# Side-chain swaps in a minibinder for a single-stranded DNA-binding protein

The target is the single-stranded DNA-binding protein from Phascolarctobacterium.

Target sequence: MNNIEVTGRLTKDPEIKYTATGVVVAKFRLAENIYNKKEGKKDAQFHNVVAFGKVAENIGNTLSKGRKIHVSGSVKHSNYLKDEERRTFTEIAVRTFEYCDSKPDTNTTPKPAA

Starting binder, 72 residues: GITLDEFREELAFVGRNLALNGDRVSREQLRAAAFEYAWMVRHGEPYDSPEARRAFDERMARVKAEEDAANQ

Here is the predicted structure of the unmutated complex.
Amino acid sequence: MNNIEVTGRLTKDPEIKYTATGVVVAKFRLAENIYNKKEGKKDAQFHNVVAFGKVAENIGNTLSKGRKIHVSGSVKHSNYLKDEERRTFTEIAVRTFEYCDSKPDTNTTPKPAA
Amino acid sequence: GITLDEFREELAFVGRNLALNGDRVSREQLRAAAFEYAWMVRHGEPYDSPEARRAFDERMARVKAEEDAANQ
């Protein structure tokens, strides 16, 4: 089984590419918040993400920089040579995603006491 | 470049992802998506430089020629 789930925010608008035959490929990066106790500040871990087809279209139509989402998918490791140097590229292939943005905190006002 | 074996691996990968989400695509659509993904992984931006564009076009033409020969 190859399953990964990551919650994070888009670092910029998704890149949407259309093949000559109309299949959509979406690429984006998620920033996952990670606390760095040694330096007393927040750090981020970045995840490269790819999607294909209808889910990629939905990503392009609904997501933008700063949106918080939960991605369920699989990990893809690609090993290759470039300039005689061994390279590994890792991405999350999206199966599904869900919005994690909370509605604005409007502090639901209780009924006034008379 | 992309070898034929690498392309076939990415073809299977992209095909599984499209199928899992219920996408129905033609063979040509699948092949184009798989080739673009395979290229982006190995070379980054497929159209960002004249060298990348030329290499992309050459490999696409080779894959198309291999398919045409298989259909004869």

All structures and outcomes here are computed predictions, not measurements, and real binding may differ.

## The helices facing the target's strands

What happens on changing the binder's alanine 33 to arginine, where the small helix 2 side chain rests against the target's Val23? The modelled interface deteriorates sharply, and the starting design remains the baseline. The variant has no reliable placement on the target, so its contacts are unknown. A likely explanation is that alanine's methyl group lets the helix lie close to the target, leaving little room for a long, charged side chain.

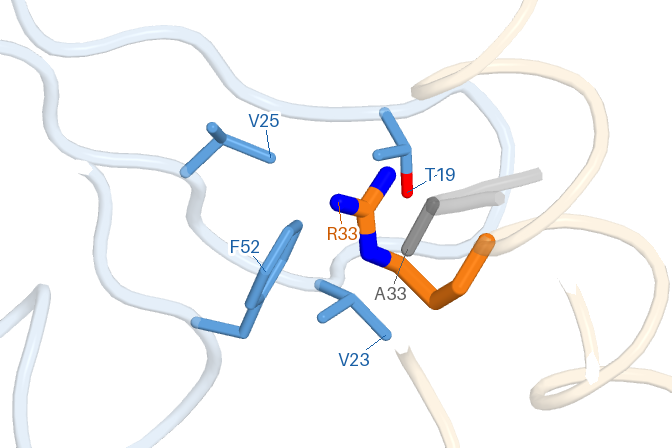
Alanine 33 to arginine, with the old side chain in gray, the new one in orange, and the target's Thr19, Val23, Val25 and Phe52 in blue. These views use one predicted model apiece and draw its polar contacts as dashes; the discussion ignores those that don't recur across predictions.

In helix 1, the binder's Phe13 lies against the target's Phe52, Lys76 and Ala93. How does a swap of phenylalanine 13 to valine fare? Predicted affinity decreases, and the binder's position becomes uncertain. Valine is still hydrophobic, but it is probably too short to span the surface that the aromatic ring covers.

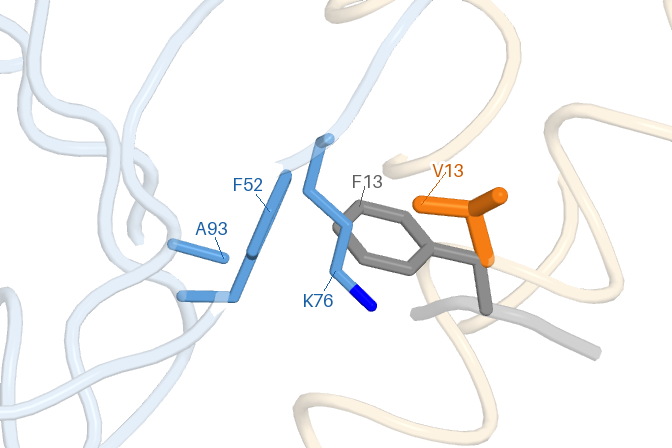
Phenylalanine 13 to valine, beside the target's Phe52, Lys76 and Ala93.

What if the binder combines aspartate 23 to glutamate, glutamine 29 to asparagine and tyrosine 37 to glutamine? Asp23 and Gln29 hydrogen-bond to the target's backbone at Lys54 and Thr21, respectively, while Tyr37 covers the target's Val50 and Phe52 and bonds to its Glu91. The result is a predicted loss, with no dependable bound arrangement. Altered side-chain lengths could misalign the hydrogen bonds, and glutamine lacks a ring for packing, but the swaps cannot be judged separately.

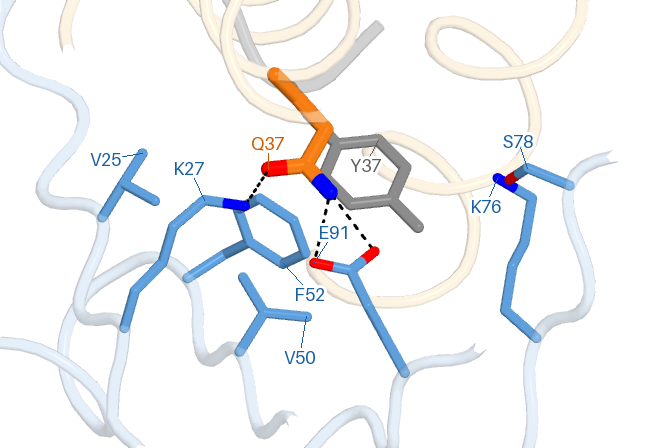
Tyrosine 37 to glutamine, with target residues including Val50, Phe52 and Glu91.

The binder's Leu18 touches the target's Phe52, Ala32 meets its Thr21, and Val41 sits against its Tyr80 and Phe89. What comes of changing leucine 18 to isoleucine, alanine 32 to lysine and valine 41 to leucine together? This combination is predicted to be harmful, and no clear complex emerges. Lysine may be awkward beside the target's loop, though even the conservative swaps change branching and could disturb a close fit.

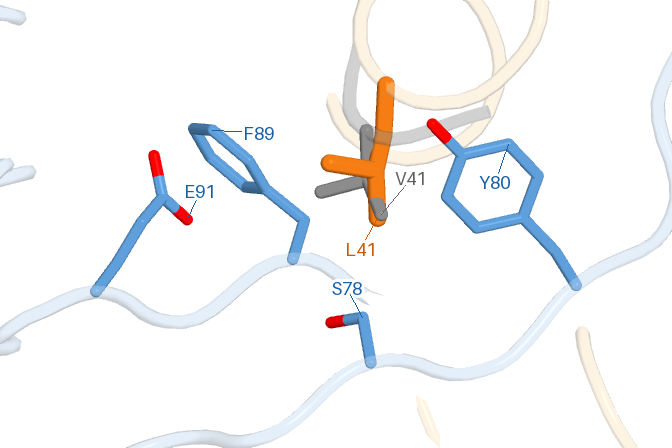
Valine 41 to leucine, near the target's Ser78, Tyr80, Phe89 and Glu91.

## Around the target's Thr21, Phe52 and Lys54

Does changing glutamate 28 to serine matter, given that this binder residue only grazes the target's Thr21? The swap is predicted to be harmless but brings no gain, so the baseline keeps glutamate. Serine brushes Thr21 just as lightly, and elsewhere the binder's Glu45 no longer sits near the like-charged Glu15 of the target. The glutamate at position 28 seems to contribute little in this design.

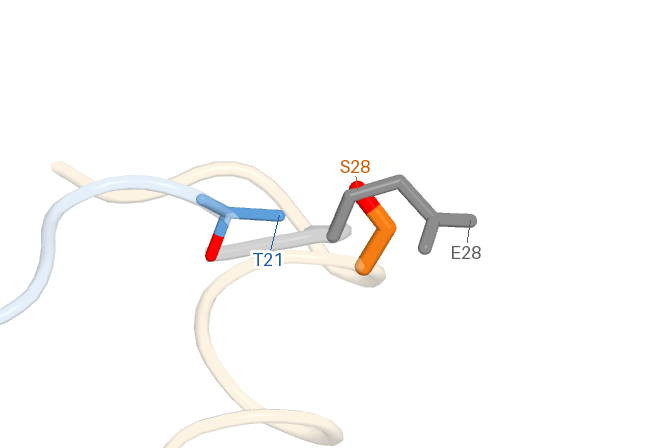
Glutamate 28 to serine, next to the target's Thr21.

How does the interface respond to leucine 18 to lysine, at a binder position that leans on the target's Phe52? The modelled interface deteriorates, leaving the docking in doubt. Lysine has a hydrocarbon stem, but its charged tip prefers water, so it is probably a poorer cover for the ring than leucine.

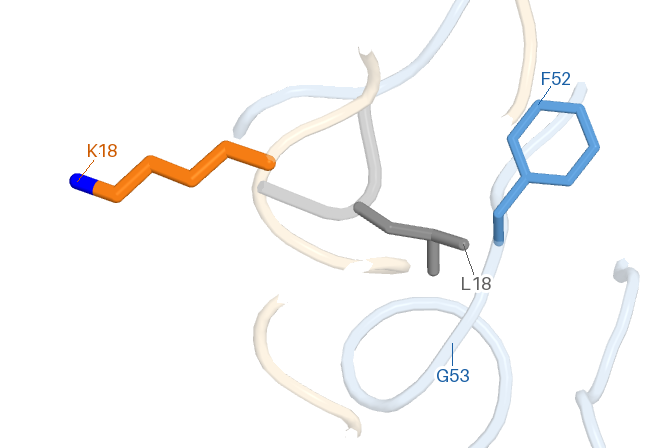
Leucine 18 to lysine, overlaid on the earlier design's pose, with the target's Phe52 and Gly53.

The binder's loop residue Asp23 nestles against the target's Gly53 and Lys54 and hydrogen-bonds to the Lys54 backbone. What does aspartate 23 to isoleucine do? It brings a predicted loss, without a trustworthy view of the new contacts. Isoleucine's side chain cannot accept a hydrogen bond, so the swap plausibly releases a tether between the two loops.

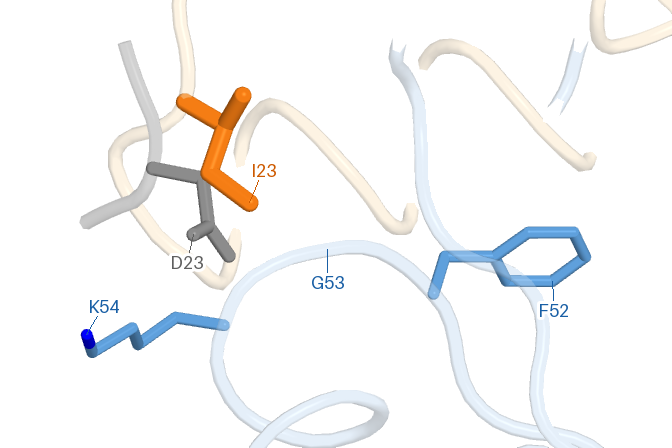
Aspartate 23 to isoleucine, beside the target's Phe52, Gly53 and Lys54.

## The face of helix 2 and its neighbours

What follows from tyrosine 37 to tryptophan, where the binder's ring contacts the target's Val50 and Phe52 and hydrogen-bonds to its Glu91? Predicted affinity decreases, and the variant finds no convincing position. Being aromatic is apparently not enough here. Tryptophan is wider and carries its hydrogen-bond donor in a different place, so it may fail to combine the packing with the bond to Glu91.

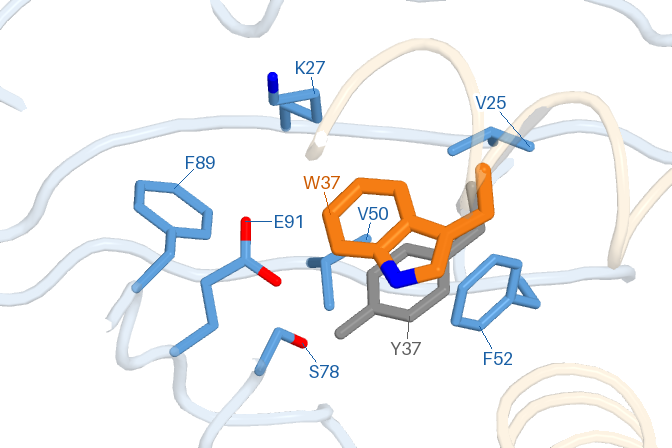
Tyrosine 37 to tryptophan, among target residues including Val50, Phe52, Phe89 and Glu91.

Back at the binder's contact with the target's Val23, how does alanine 33 to glutamate turn out? It is predicted to be harmful, and the bound geometry is unresolved. Since both a positive and a negative replacement lose ground, the likely problem is extra bulk or buried charge of either sign.

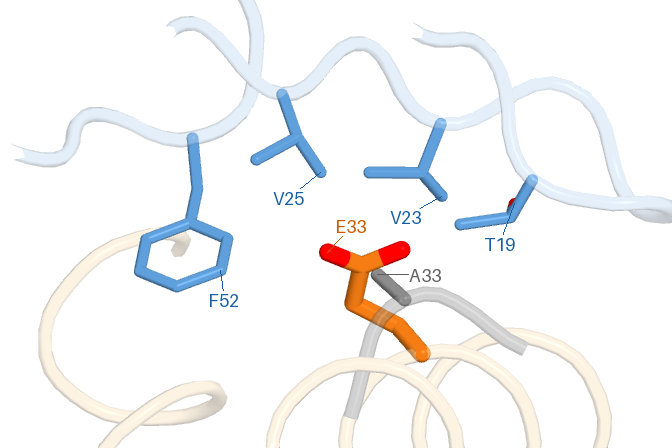
Alanine 33 to glutamate, facing the target's Thr19, Val23, Val25 and Phe52.

Suppose the binder takes phenylalanine 13 to tryptophan, glutamate 36 to serine and arginine 42 to phenylalanine: which way does the prediction move? Phe13 contacts the target's Phe52, Lys76 and Ala93, Glu36 skims its Lys17, Tyr18 and Thr19, and Arg42 rests on its Tyr80. The modelled interface deteriorates, and the binder cannot be placed with confidence. Tryptophan could crowd a site that fits phenylalanine, but either of the other swaps may contribute.

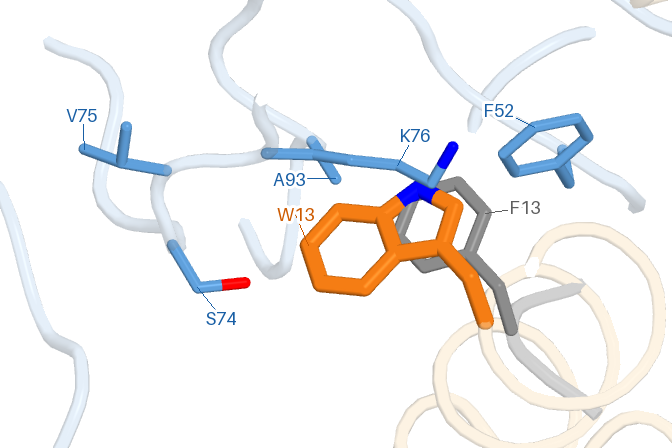
Phenylalanine 13 to tryptophan, with target residues including Phe52, Lys76 and Ala93.

Along helix 2, the binder's Gln29 bonds to the target's Thr21 backbone, Glu36 lightly touches its Lys17 to Thr19 stretch, and Tyr37 meets its Val50, Phe52 and Glu91. What is the effect of glutamine 29 to threonine, glutamate 36 to tyrosine and tyrosine 37 to leucine? The predicted loss is large, with no reliable complex to inspect. Threonine may not reach the backbone and leucine has no hydroxyl for Glu91, so polar anchors could be disappearing together, though no swap is isolated.

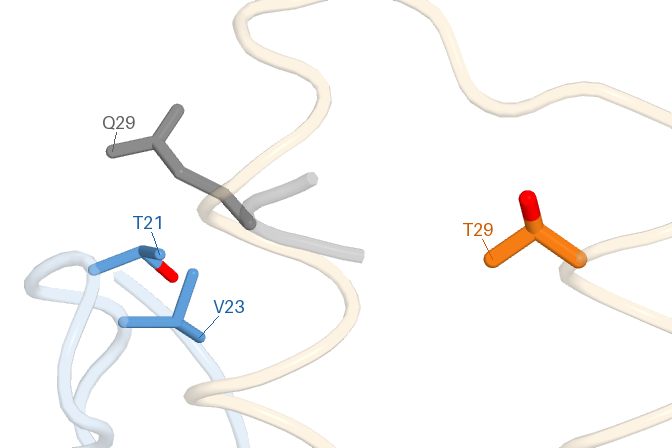
Glutamine 29 to threonine, superimposed on the earlier design's pose, near the target's Thr21 and Val23.

How does the binder fare with glutamine 29 to arginine, tyrosine 37 to tryptophan and methionine 40 to tryptophan? On the target, the original residues touch Thr21, the patch around Phe52, and Lys17, respectively. Predicted affinity decreases, and the binding mode is unclear. Tryptophan at 37 is already unfavorable alone and might account for this, so the variant says little about the other two swaps.

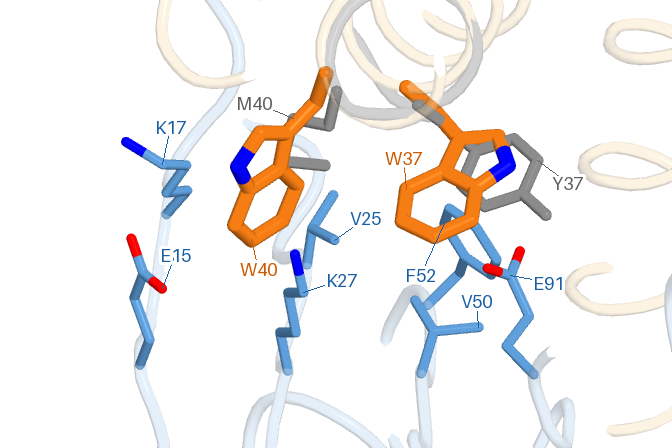
Tyrosine 37 to tryptophan and methionine 40 to tryptophan, with target residues including Lys17, Val50, Phe52 and Glu91.

## The edges near the target's Lys76 and Thr21

The binder's Glu10 forms a salt bridge with the target's Lys76. What does shortening it, glutamate 10 to aspartate, do? The modelled interface improves, and this variant becomes the baseline.

Asp10 holds no steady contact with the target here. Elsewhere, the binder's Phe13 gains packing against the target's Val50 and Leu18 against its Val23. The binder's Val41 loses a backbone hydrogen bond to the target's Tyr80, and Glu45 is no longer close to the target's Glu15. The shorter side chain may let the helices settle differently, although the local contacts do not explain the gain.

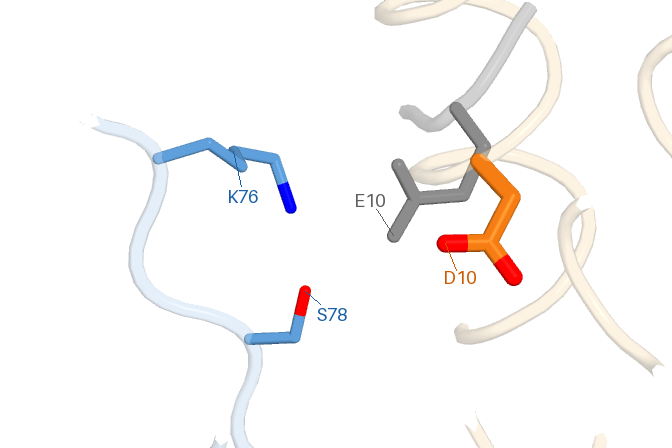
Glutamate 10 to aspartate, near the target's Lys76 and Ser78.

In this baseline, the binder's Glu28 rests against the target's Thr21. What about reversing its charge, glutamate 28 to lysine? The swap is predicted to be probably harmful and is not kept. Lys28 has no lasting target contact, and the binder's Gln29 loses touch with the target's Val23, while Glu9 and Val41 gain packing on the target's Lys76 and Tyr80. Serine's neutral result in the starting design suggests that any penalty comes from adding lysine more than from removing the acid.

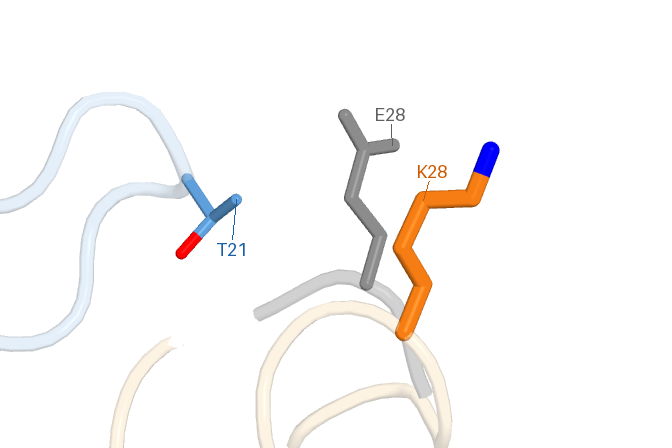
Glutamate 28 to lysine, beside the target's Thr21.

One helical turn along, the binder's Ala32 now touches the target's Thr19. What results from alanine 32 to valine? Predicted affinity increases, and Val32 joins Asp10 in the baseline.

Valine sits against the target's Thr21. New hydrogen bonds run from the binder's Asn21 to the target's Arg95 backbone and from Glu36 to its Ala20 backbone. Meanwhile, the binder's Phe13 gives up the target's Val50, and Leu18 and Gln29 give up its Val23. A modestly larger nonpolar group may fit the target's loop better and shift the binder toward these backbone partners.

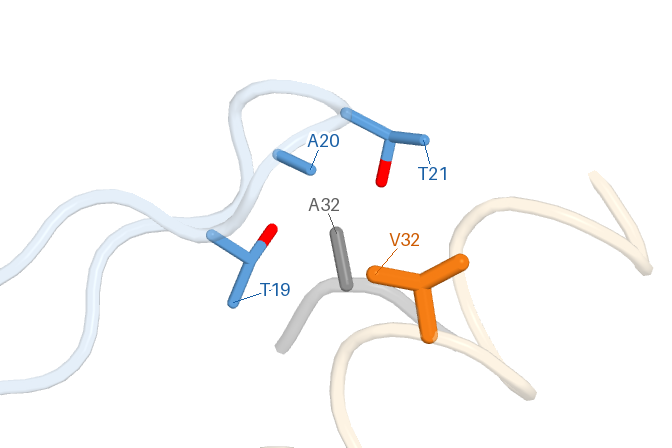
Alanine 32 to valine, with the target's Thr19, Ala20 and Thr21.

## The binder's loops and adjoining helices

The binder's Val25, in the loop before helix 2, makes only glancing contact with the target's Val23. What does valine 25 to leucine bring? A large predicted loss follows, with no well-defined docking, and valine stays. So faint a contact does not explain the result. Perhaps valine shapes the loop that positions the binder's Asp23 and leads into helix 2.

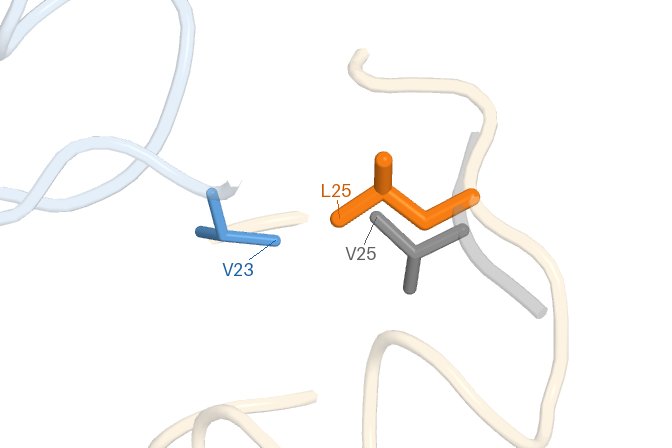
Valine 25 to leucine in the binder, near the target's Val23.

What happens with asparagine 21 to isoleucine, glutamine 29 to tryptophan and methionine 40 to isoleucine? The binder's Asn21 and Gln29 bond to the target's backbone at Arg95 and Thr21, while Met40 lies along its Lys17 and Lys27. The modelled interface deteriorates greatly, and the new contacts cannot be trusted. Replacing both amides probably sacrifices their backbone bonds, though the share of each swap is unknown.

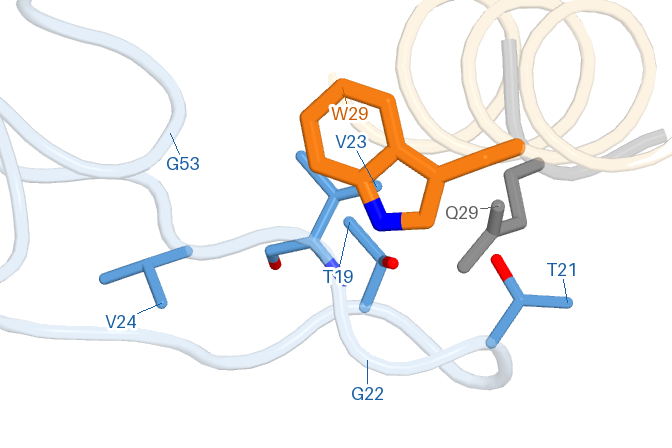
Glutamine 29 to tryptophan, placed on the earlier design's pose, with target residues including Thr19, Thr21 and Val23.

The binder's Arg24 and Tyr47 lie in loops and Lys64 in helix 3, none in steady contact with the target. How do arginine 24 to aspartate, tyrosine 47 to aspartate and lysine 64 to phenylalanine fare together? They give a predicted gain, and all are carried forward. The new residues also lack steady target contacts, so direct interactions offer no explanation. A more negative binder may suit a site bearing the target's Lys17, Lys54, Lys76 and Arg95, or the binder's own fold may benefit. No single swap can take the credit.

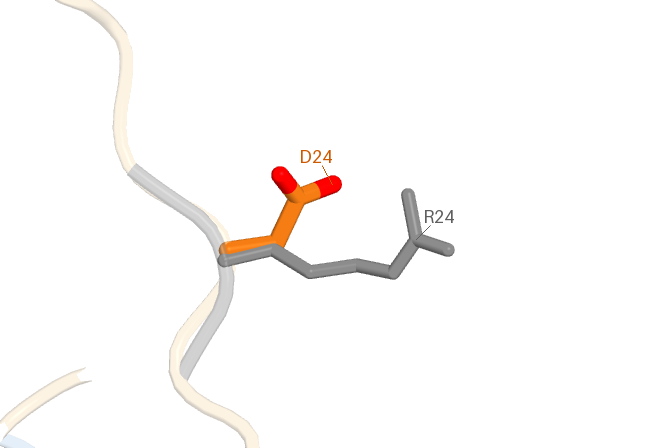
Arginine 24 to aspartate, with no target residue close enough to be drawn.

## The whole interface

The best design overall shows a large predicted gain over the start and carries Asp10, Asp24, Val32, Asp47 and Phe64.

Its sequence: GITLDEFREDLAFVGRNLALNGDDVSREQLRVAAFEYAWMVRHGEPDDSPEARRAFDERMARVFAEEDAANQ

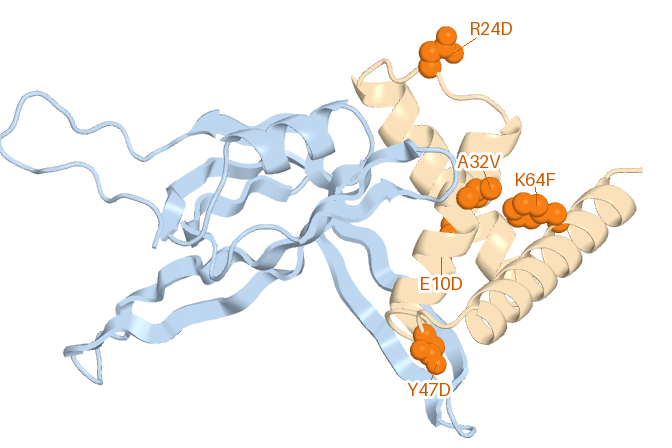
The final complex, with the target in pale blue, the binder in pale orange and the side chains that differ from the start as orange spheres.

The predictions favor a closely fitted hydrophobic cover for the target's Phe52, supplied by the binder's Phe13, Val14, Leu18 and Tyr37, with Asn17 alongside. Phenylalanine suits position 13, leucine suits 18, and tyrosine at 37 offers both a ring and a hydrogen bond to the target's Glu91. Helix 2 does best with a small alanine at 33 against the target's Val23 and a valine at 32 against its Thr21. Farther along, the binder's Met40, Val41 and Arg42 rest on the target's Lys17, Phe89 and Tyr80.

Around this core, the favored design uses polar side chains to hold the target's backbone: the binder's Asn21, Asp23, Gln29 and Glu36 reach Arg95, Lys54, Thr21 and Ala20, respectively. Acidic groups complement the target's lysines. In the final model, the binder's Glu9 and Asp10 both form salt bridges with Lys76, although Asp10 lacks one when first introduced, and Glu45 pairs with Lys17.

The predictions argue against long charged residues at binder position 33, lysine at 18 and probably at 28, valine at 13, tryptophan at 37, and a hydrophobic replacement for Asp23. They also favor keeping the binder's Val25, where even leucine is costly despite how little that position touches the target.